Client: What chemical problem does this site pose for a nanobody?

Consultant: The target, a Roadblock/LAMTOR2 domain-containing protein from the TACK group, presents acidic side chains beside a hydrophobic patch of strands and loops. A binder has to cover the patch while accommodating those charges. All structures and effects on binding here are computed predictions, not measurements.

Client: Here are the sequences, each numbered consecutively.

Target: MLSAEEVKKLDEACDKLVEHPKVRFAGVINDRGNMVAGDIKTGIKLYDTDARRKMRFNELVLEHSMRKEDDEILGSISFIASKREKVLMISIPMGEHLIIISAEPDSSVSEITGLCGKLFGL

Starting nanobody: QVQLVESGGGSVQAGGSLRLSCAASGQTSSLRVMGWFRQAPGKEREGVAALKTSRGKTYYADSVKGRFTVSLDNAKNTVYLQMNSLKPEDTALYYCAASRNPFLGLQYPESFDYWGQGTQVTVSA

Predicted starting complex, target first:
Amino acid sequence: MLSAEEVKKLDEACDKLVEHPKVRFAGVINDRGNMVAGDIKTGIKLYDTDARRKMRFNELVLEHSMRKEDDEILGSISFIASKREKVLMISIPMGEHLIIISAEPDSSVSEITGLCGKLFGL
Amino acid sequence: QVQLVESGGGSVQAGGSLRLSCAASGQTSSLRVMGWFRQAPGKEREGVAALKTSRGKTYYADSVKGRFTVSLDNAKNTVYLQMNSLKPEDTALYYCAASRNPFLGLQYPESFDYWGQGTQVTVSA
């Protein structure tokens, strides 16, 4: 369970991520898919409902969990990215949490993941 | 599981001030965002101001920036809206709202889990 100070620091990091011109939103989800910190860039219109987004977060948690079985052979996961016509989604493990980033589809994965590592101390 | 009760509405002349209060009760430790929406007759509900309960970061609609201030008293679980330099265009039913989701979506009322019944603010020319 995160302390109030930990939540504050995570929320500040998410705010700085959304300052990037291509980031649409950033958040931190727990292993139940619940967002514990995060923000949406001012003026961005979300594509889907809160319920559909929660289901997607649950799917991401499961995907990371399932893929950890290869860690002994392939090493640990740095990130998973999915690129779609309208959005680039990146999920980055951080302990028992995931950092979730939604970005414009023409974004550089390496640029965003690098910034994320700096902001979250990865 | 959370109840929100607004107070402080009323009638004032243009240029006047009002302070709205919203007391939260129930399972309030789960709330991540609290704020205010308003709805004028014949118009859609619009976001006015909100804050994150974890660190007090605030968000304002462009139409109220510099005139309205949102604040939170954590000990009383009460969010306030100080409204200064009121205009007739501010006349509306003002709703307190709260969310367990840390995302601030002033343009997305559907992102808020809990709502009060509203308090009327009337600003005469």

How do they meet?

Consultant: The binder's CDR2 loop sends K52, R55 and K57 toward target aspartates D11, D15 and D39. In CDR3, P102 and F103 cover the patch around target M35. Every substitution is in the binder, and each mutant is compared with the current lead, initially this design.

Client: What does K52->D/P102->Y do?

Consultant: Predicted affinity falls sharply, and no reliable pose emerges. K52 forms salt bridges with target D11 and D39, which aspartate would probably repel. Tyrosine may also crowd target M35 and A37, where P102 rests. The two effects cannot be separated.

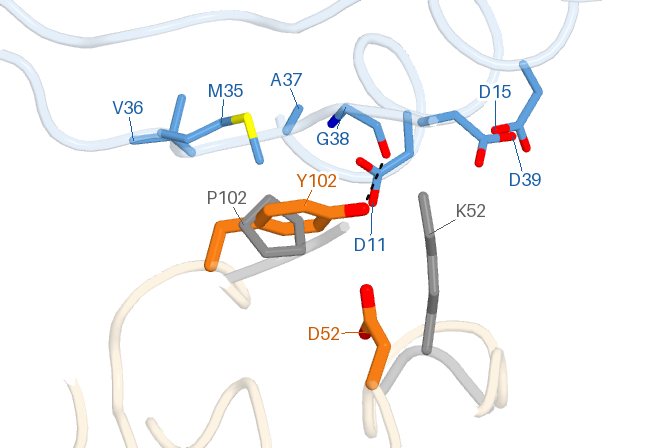
K52->D/P102->Y near target D11, D39, M35 and A37, with old side chains gray, new ones orange and target residues blue. Here and below, any dashes link polar atoms that lie close in one sampled model; some don't hold up in repeat predictions, and the text doesn't count them.

Client: And Q107->F, in CDR3?

Consultant: It ranks far lower. Q107 only grazes target G43 and I44, and the mutant has no dependable placement. Such slight contacts don't explain the drop.

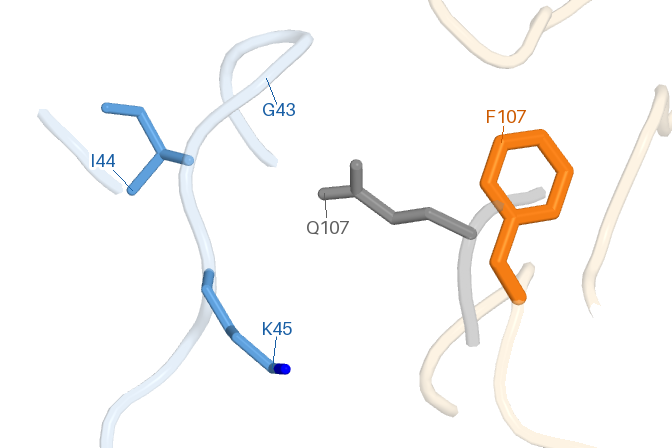
Q107->F beside target G43, I44 and K45.

Client: What about P102->R alone?

Consultant: That is predicted to be very harmful, leaving the pose uncertain. Proline's compact ring lies against target M35 and A37 and restrains the loop, two jobs a long, charged side chain probably does poorly.

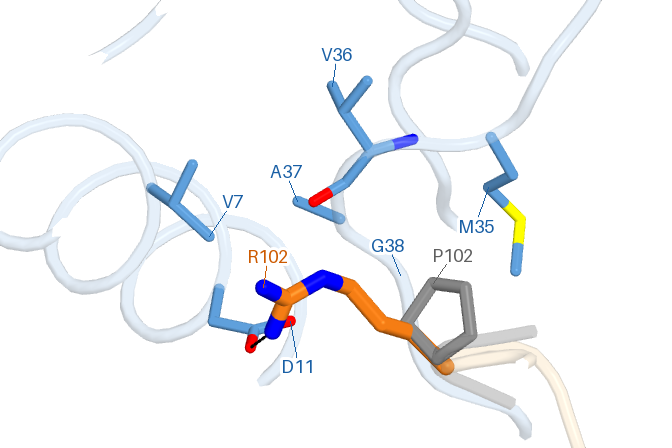
P102->R with target M35, V36, A37 and G38.

Client: How does Y108->E fare?

Consultant: It is predicted to be harmless, ranking about level. This CDR3 tyrosine skims target I44, K45 and L46. Glutamate gains a salt bridge to target R53 but approaches the negative D50, so attraction and repulsion may cancel. The current lead keeps tyrosine.

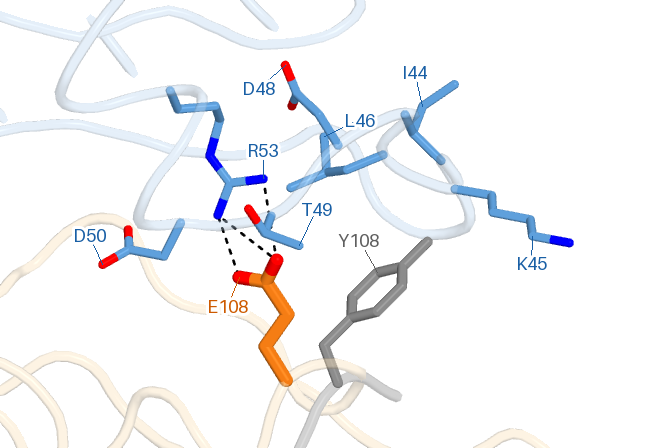
Y108->E near target L46, D50 and R53.

Client: Suppose we take K57->Y.

Consultant: Predicted affinity is much lower, with no convincing pose. Lysine pairs with target D15 and D39, and a neutral ring cannot supply that charge attraction.

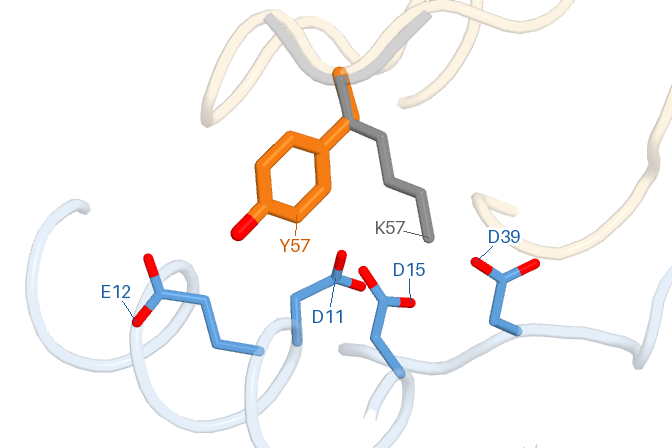
K57->Y laid onto the earlier pose, near target D15 and D39.

Client: And R55->K?

Consultant: This mutant ranks much lower and cannot be placed with confidence. Arginine lies along the target helix from K8 to D15, forming salt bridges with D11 and D15. Lysine keeps the charge, so the broad, flat end of arginine may be what it lacks.

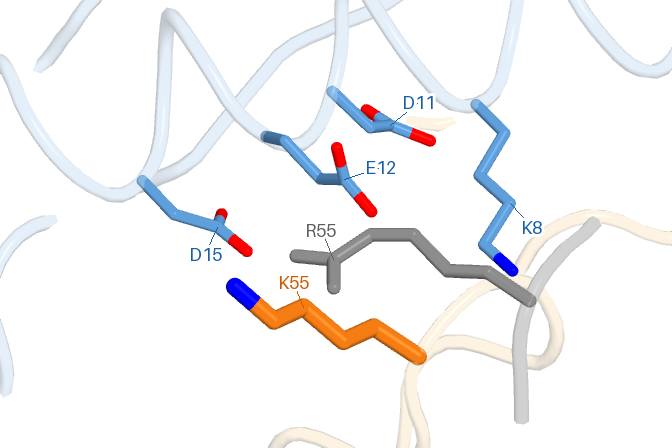
R55->K with target K8, D11, E12 and D15.

Client: What happens with S54->R, also in CDR2?

Consultant: Predicted affinity drops steeply. Serine just brushes target V7, and the mutant's pose is unresolved. Arginine may be too large here, though the contacts don't establish that.

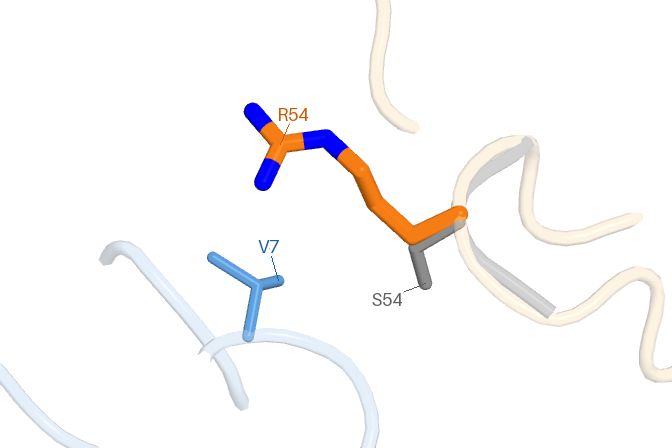
S54->R laid onto the earlier pose, beside target V7.

Client: And S111->L, in CDR3?

Consultant: It is predicted to be helpful and becomes the current lead. Serine hardly reaches target D50, whereas leucine rests against it. Binder Y108 also settles onto target I40 and L46, and the binder's L104 backbone hydrogen-bonds to target D39 as Y59 lets go. Better seating of CDR3 is a plausible cause.

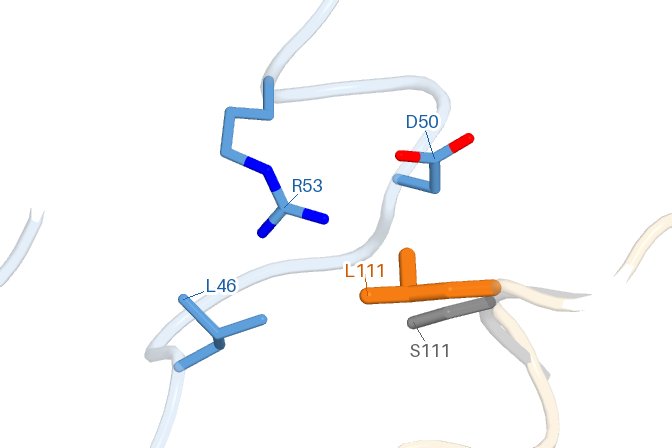
S111->L among target L46, D50 and R53.

Client: What does Y108->G do on that lead?

Consultant: Predicted affinity falls a long way. Tyrosine now covers target I40 and L46 and hydrogen-bonds to the I44 backbone, while glycine holds no lasting contact. Since glutamate was tolerated earlier, this position may need a substantial side chain without strictly needing a ring.

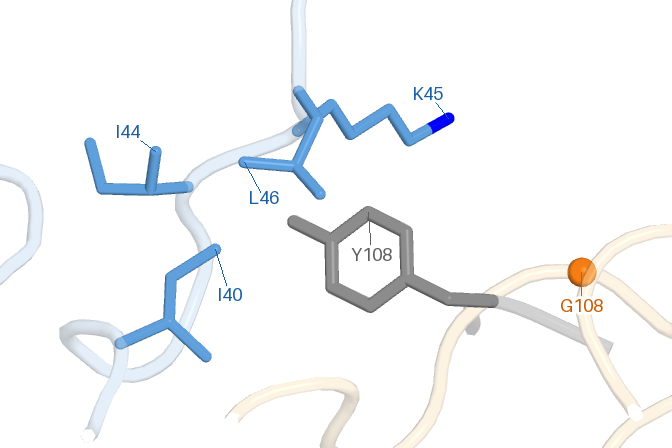
Y108->G with target I40, I44 and L46.

Client: How about G105->V/D113->N?

Consultant: The pair ranks higher, and both CDR3 substitutions are kept. Neither original residue has a persistent contact. Valine now meets target I40, which binder Y108 leaves, while N113 still makes none. Hydrophobic packing could help, as could removing a negative charge near an acidic target, but neither substitution is isolated.

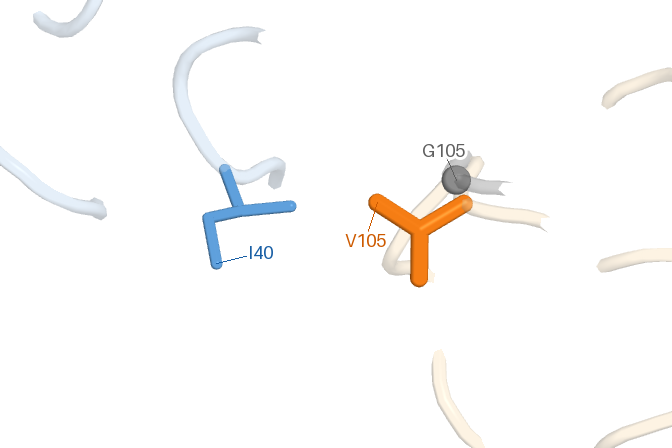
G105->V beside target I40.

Client: And S54->E/P102->L?

Consultant: Together they are predicted to be very harmful, and no trustworthy pose results. Glutamate would put negative charge near target D11, which serine lightly touches. Leucine gives up proline's fit against target M35, A37 and G38. Either could be responsible.

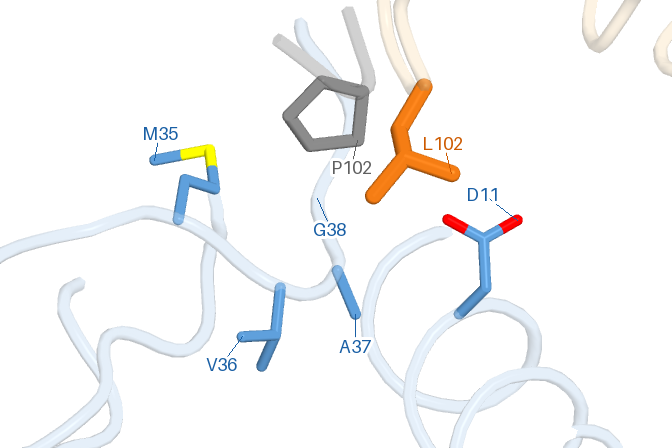
P102->L with target M35, A37 and G38.

Client: What about N101->L, in CDR3?

Consultant: On this lead, predicted affinity is far lower. Asparagine hydrogen-bonds to target D50, while leucine only grazes D50 and R53. Binder R32 also loses its hydrogen bond to the target V36 backbone. Polar contacts seem to be surrendered with little packing in return.

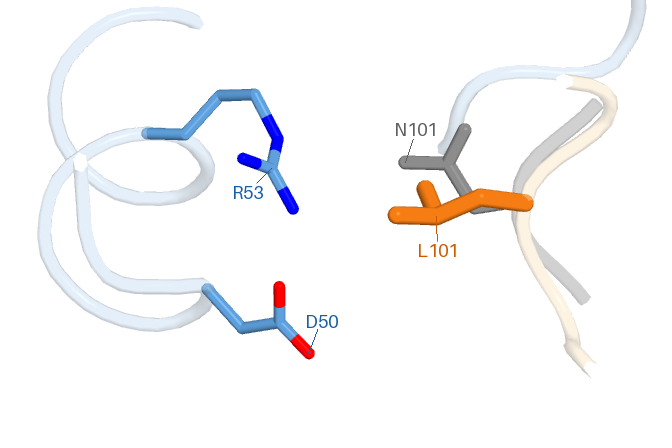
N101->L near target D50 and R53.

Client: And S54->Q/F103->W?

Consultant: That ranks far lower, without a credible pose. F103 nestles among target F25, M35, G38, D39 and I40, where tryptophan may not fit. Glutamine also adds bulk near target V7, so the cause is ambiguous.

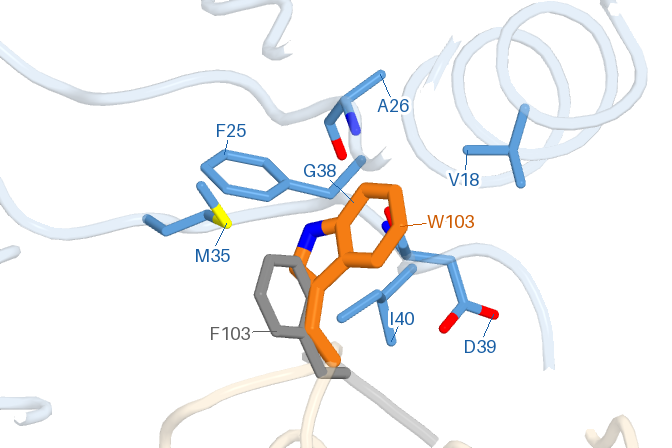
F103->W laid onto the earlier pose, among target F25, M35 and I40.

Client: What does K52->I do?

Consultant: Predicted affinity falls heavily, and the placement becomes unreliable. Lysine bridges target D11 and D39 and hydrogen-bonds to the G38 backbone. Isoleucine can do neither, which suggests the amino group matters.

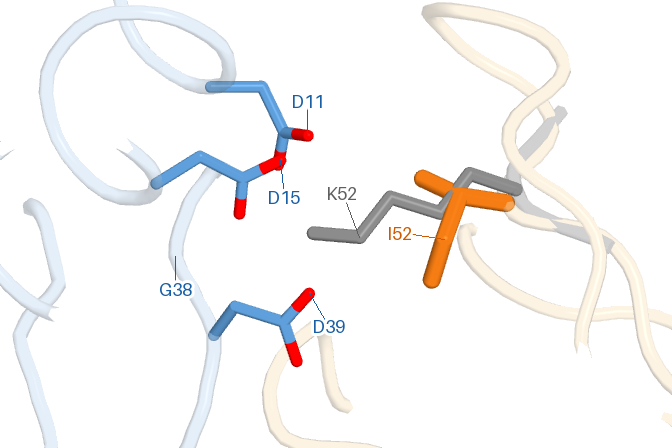
K52->I laid onto the earlier pose, near target D11, G38 and D39.

Client: And R55->Y?

Consultant: Predicted affinity rises, making this the current lead. The salt bridges to target D11 and D15 go, but tyrosine lies across A4, V7, K8 and D11 on that helix and hydrogen-bonds to D11. Together with the lysine result, this suggests a flat, hydrogen-bonding group matters more here than charge.

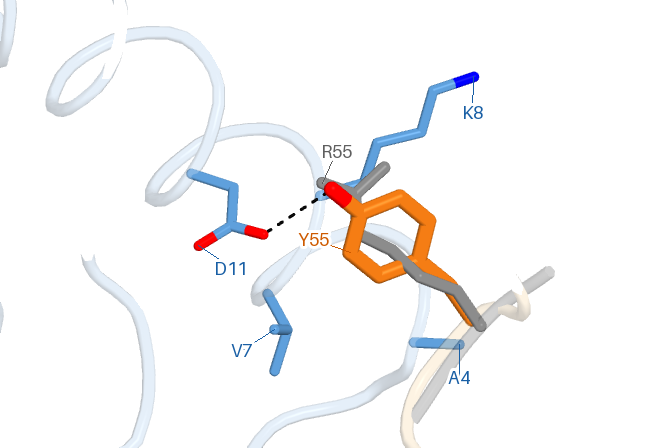
R55->Y with the old binder laid onto the new pose, beside target A4, V7, K8 and D11.

Client: What does N101->L do with Y55 present?

Consultant: This time it ranks higher and is carried forward. The hydrogen bond to target D50 is again lost, but leucine now presses against target R53. Binder P102 gains contact with target G38, and binder E110 with target L46. The two backgrounds differ only at position 55, so tyrosine may shift the pose enough for leucine to fit.

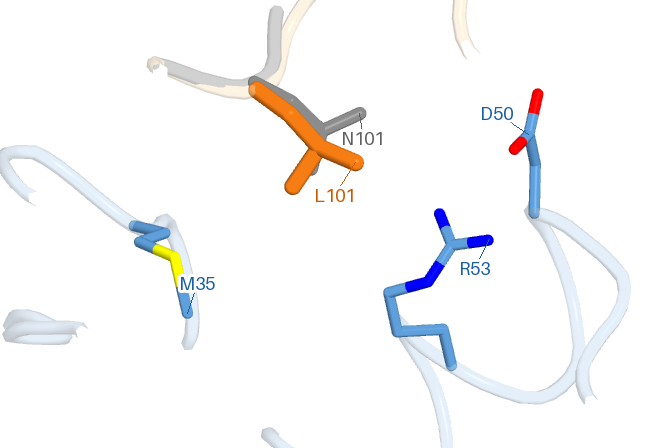
N101->L with target M35, D50 and R53.

Client: And K57->N?

Consultant: Predicted affinity is much lower. Lysine's salt bridge to target D15 disappears, and the shorter, neutral asparagine finds no stable partner. As with tyrosine here, the missing charge is the likely reason.

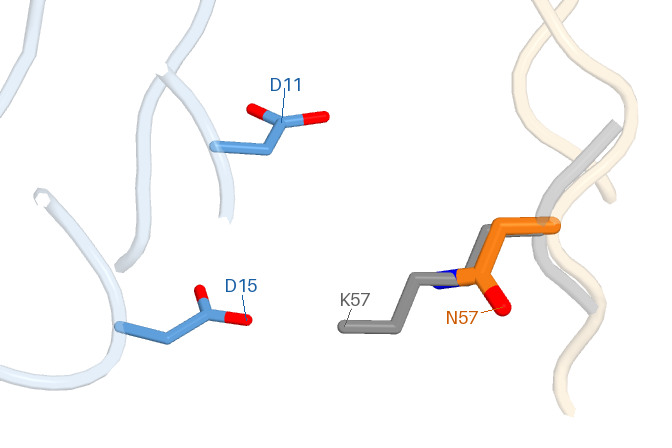
K57->N near target D11 and D15.

Client: Which design is best overall?

Consultant: The one carrying R55->Y/N101->L/G105->V/S111->L/D113->N. It ranks far above the start, with a confidently predicted interface in which binder L111 now rests on target L46 and binder N113 hydrogen-bonds to target D50.

Its sequence: QVQLVESGGGSVQAGGSLRLSCAASGQTSSLRVMGWFRQAPGKEREGVAALKTSYGKTYYADSVKGRFTVSLDNAKNTVYLQMNSLKPEDTALYYCAASRLPFLVLQYPELFNYWGQGTQVTVSA

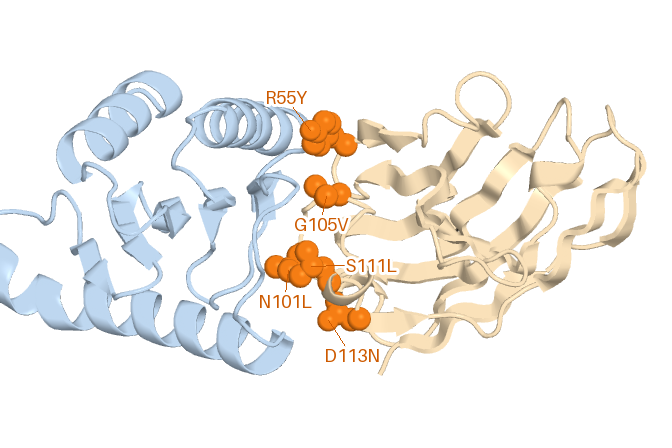
The whole final complex, with the target pale blue, the binder pale orange and side chains that differ from the start as orange spheres.

Client: So what does this target want from a binder?

Consultant: In CDR2, the predictions favor lysines at 52 and 57, facing target D11 and D15, and tyrosine at 55, lying along the helix. In CDR3, they favor keeping P102 and F103 on the patch around target M35, with a substantial side chain such as tyrosine at 108. Hydrophobic residues suit the patch's edges: L111 by target L46, possibly V105 by target I40, and L101 by target R53, though that leucine is favored only alongside Y55.

They argue against removing either positive charge, replacing P102, or placing lysine at 55, phenylalanine at 107 or glycine at 108. Enlarging S54 looks unfavorable, and so may enlarging F103, although tryptophan appears only with a second substitution.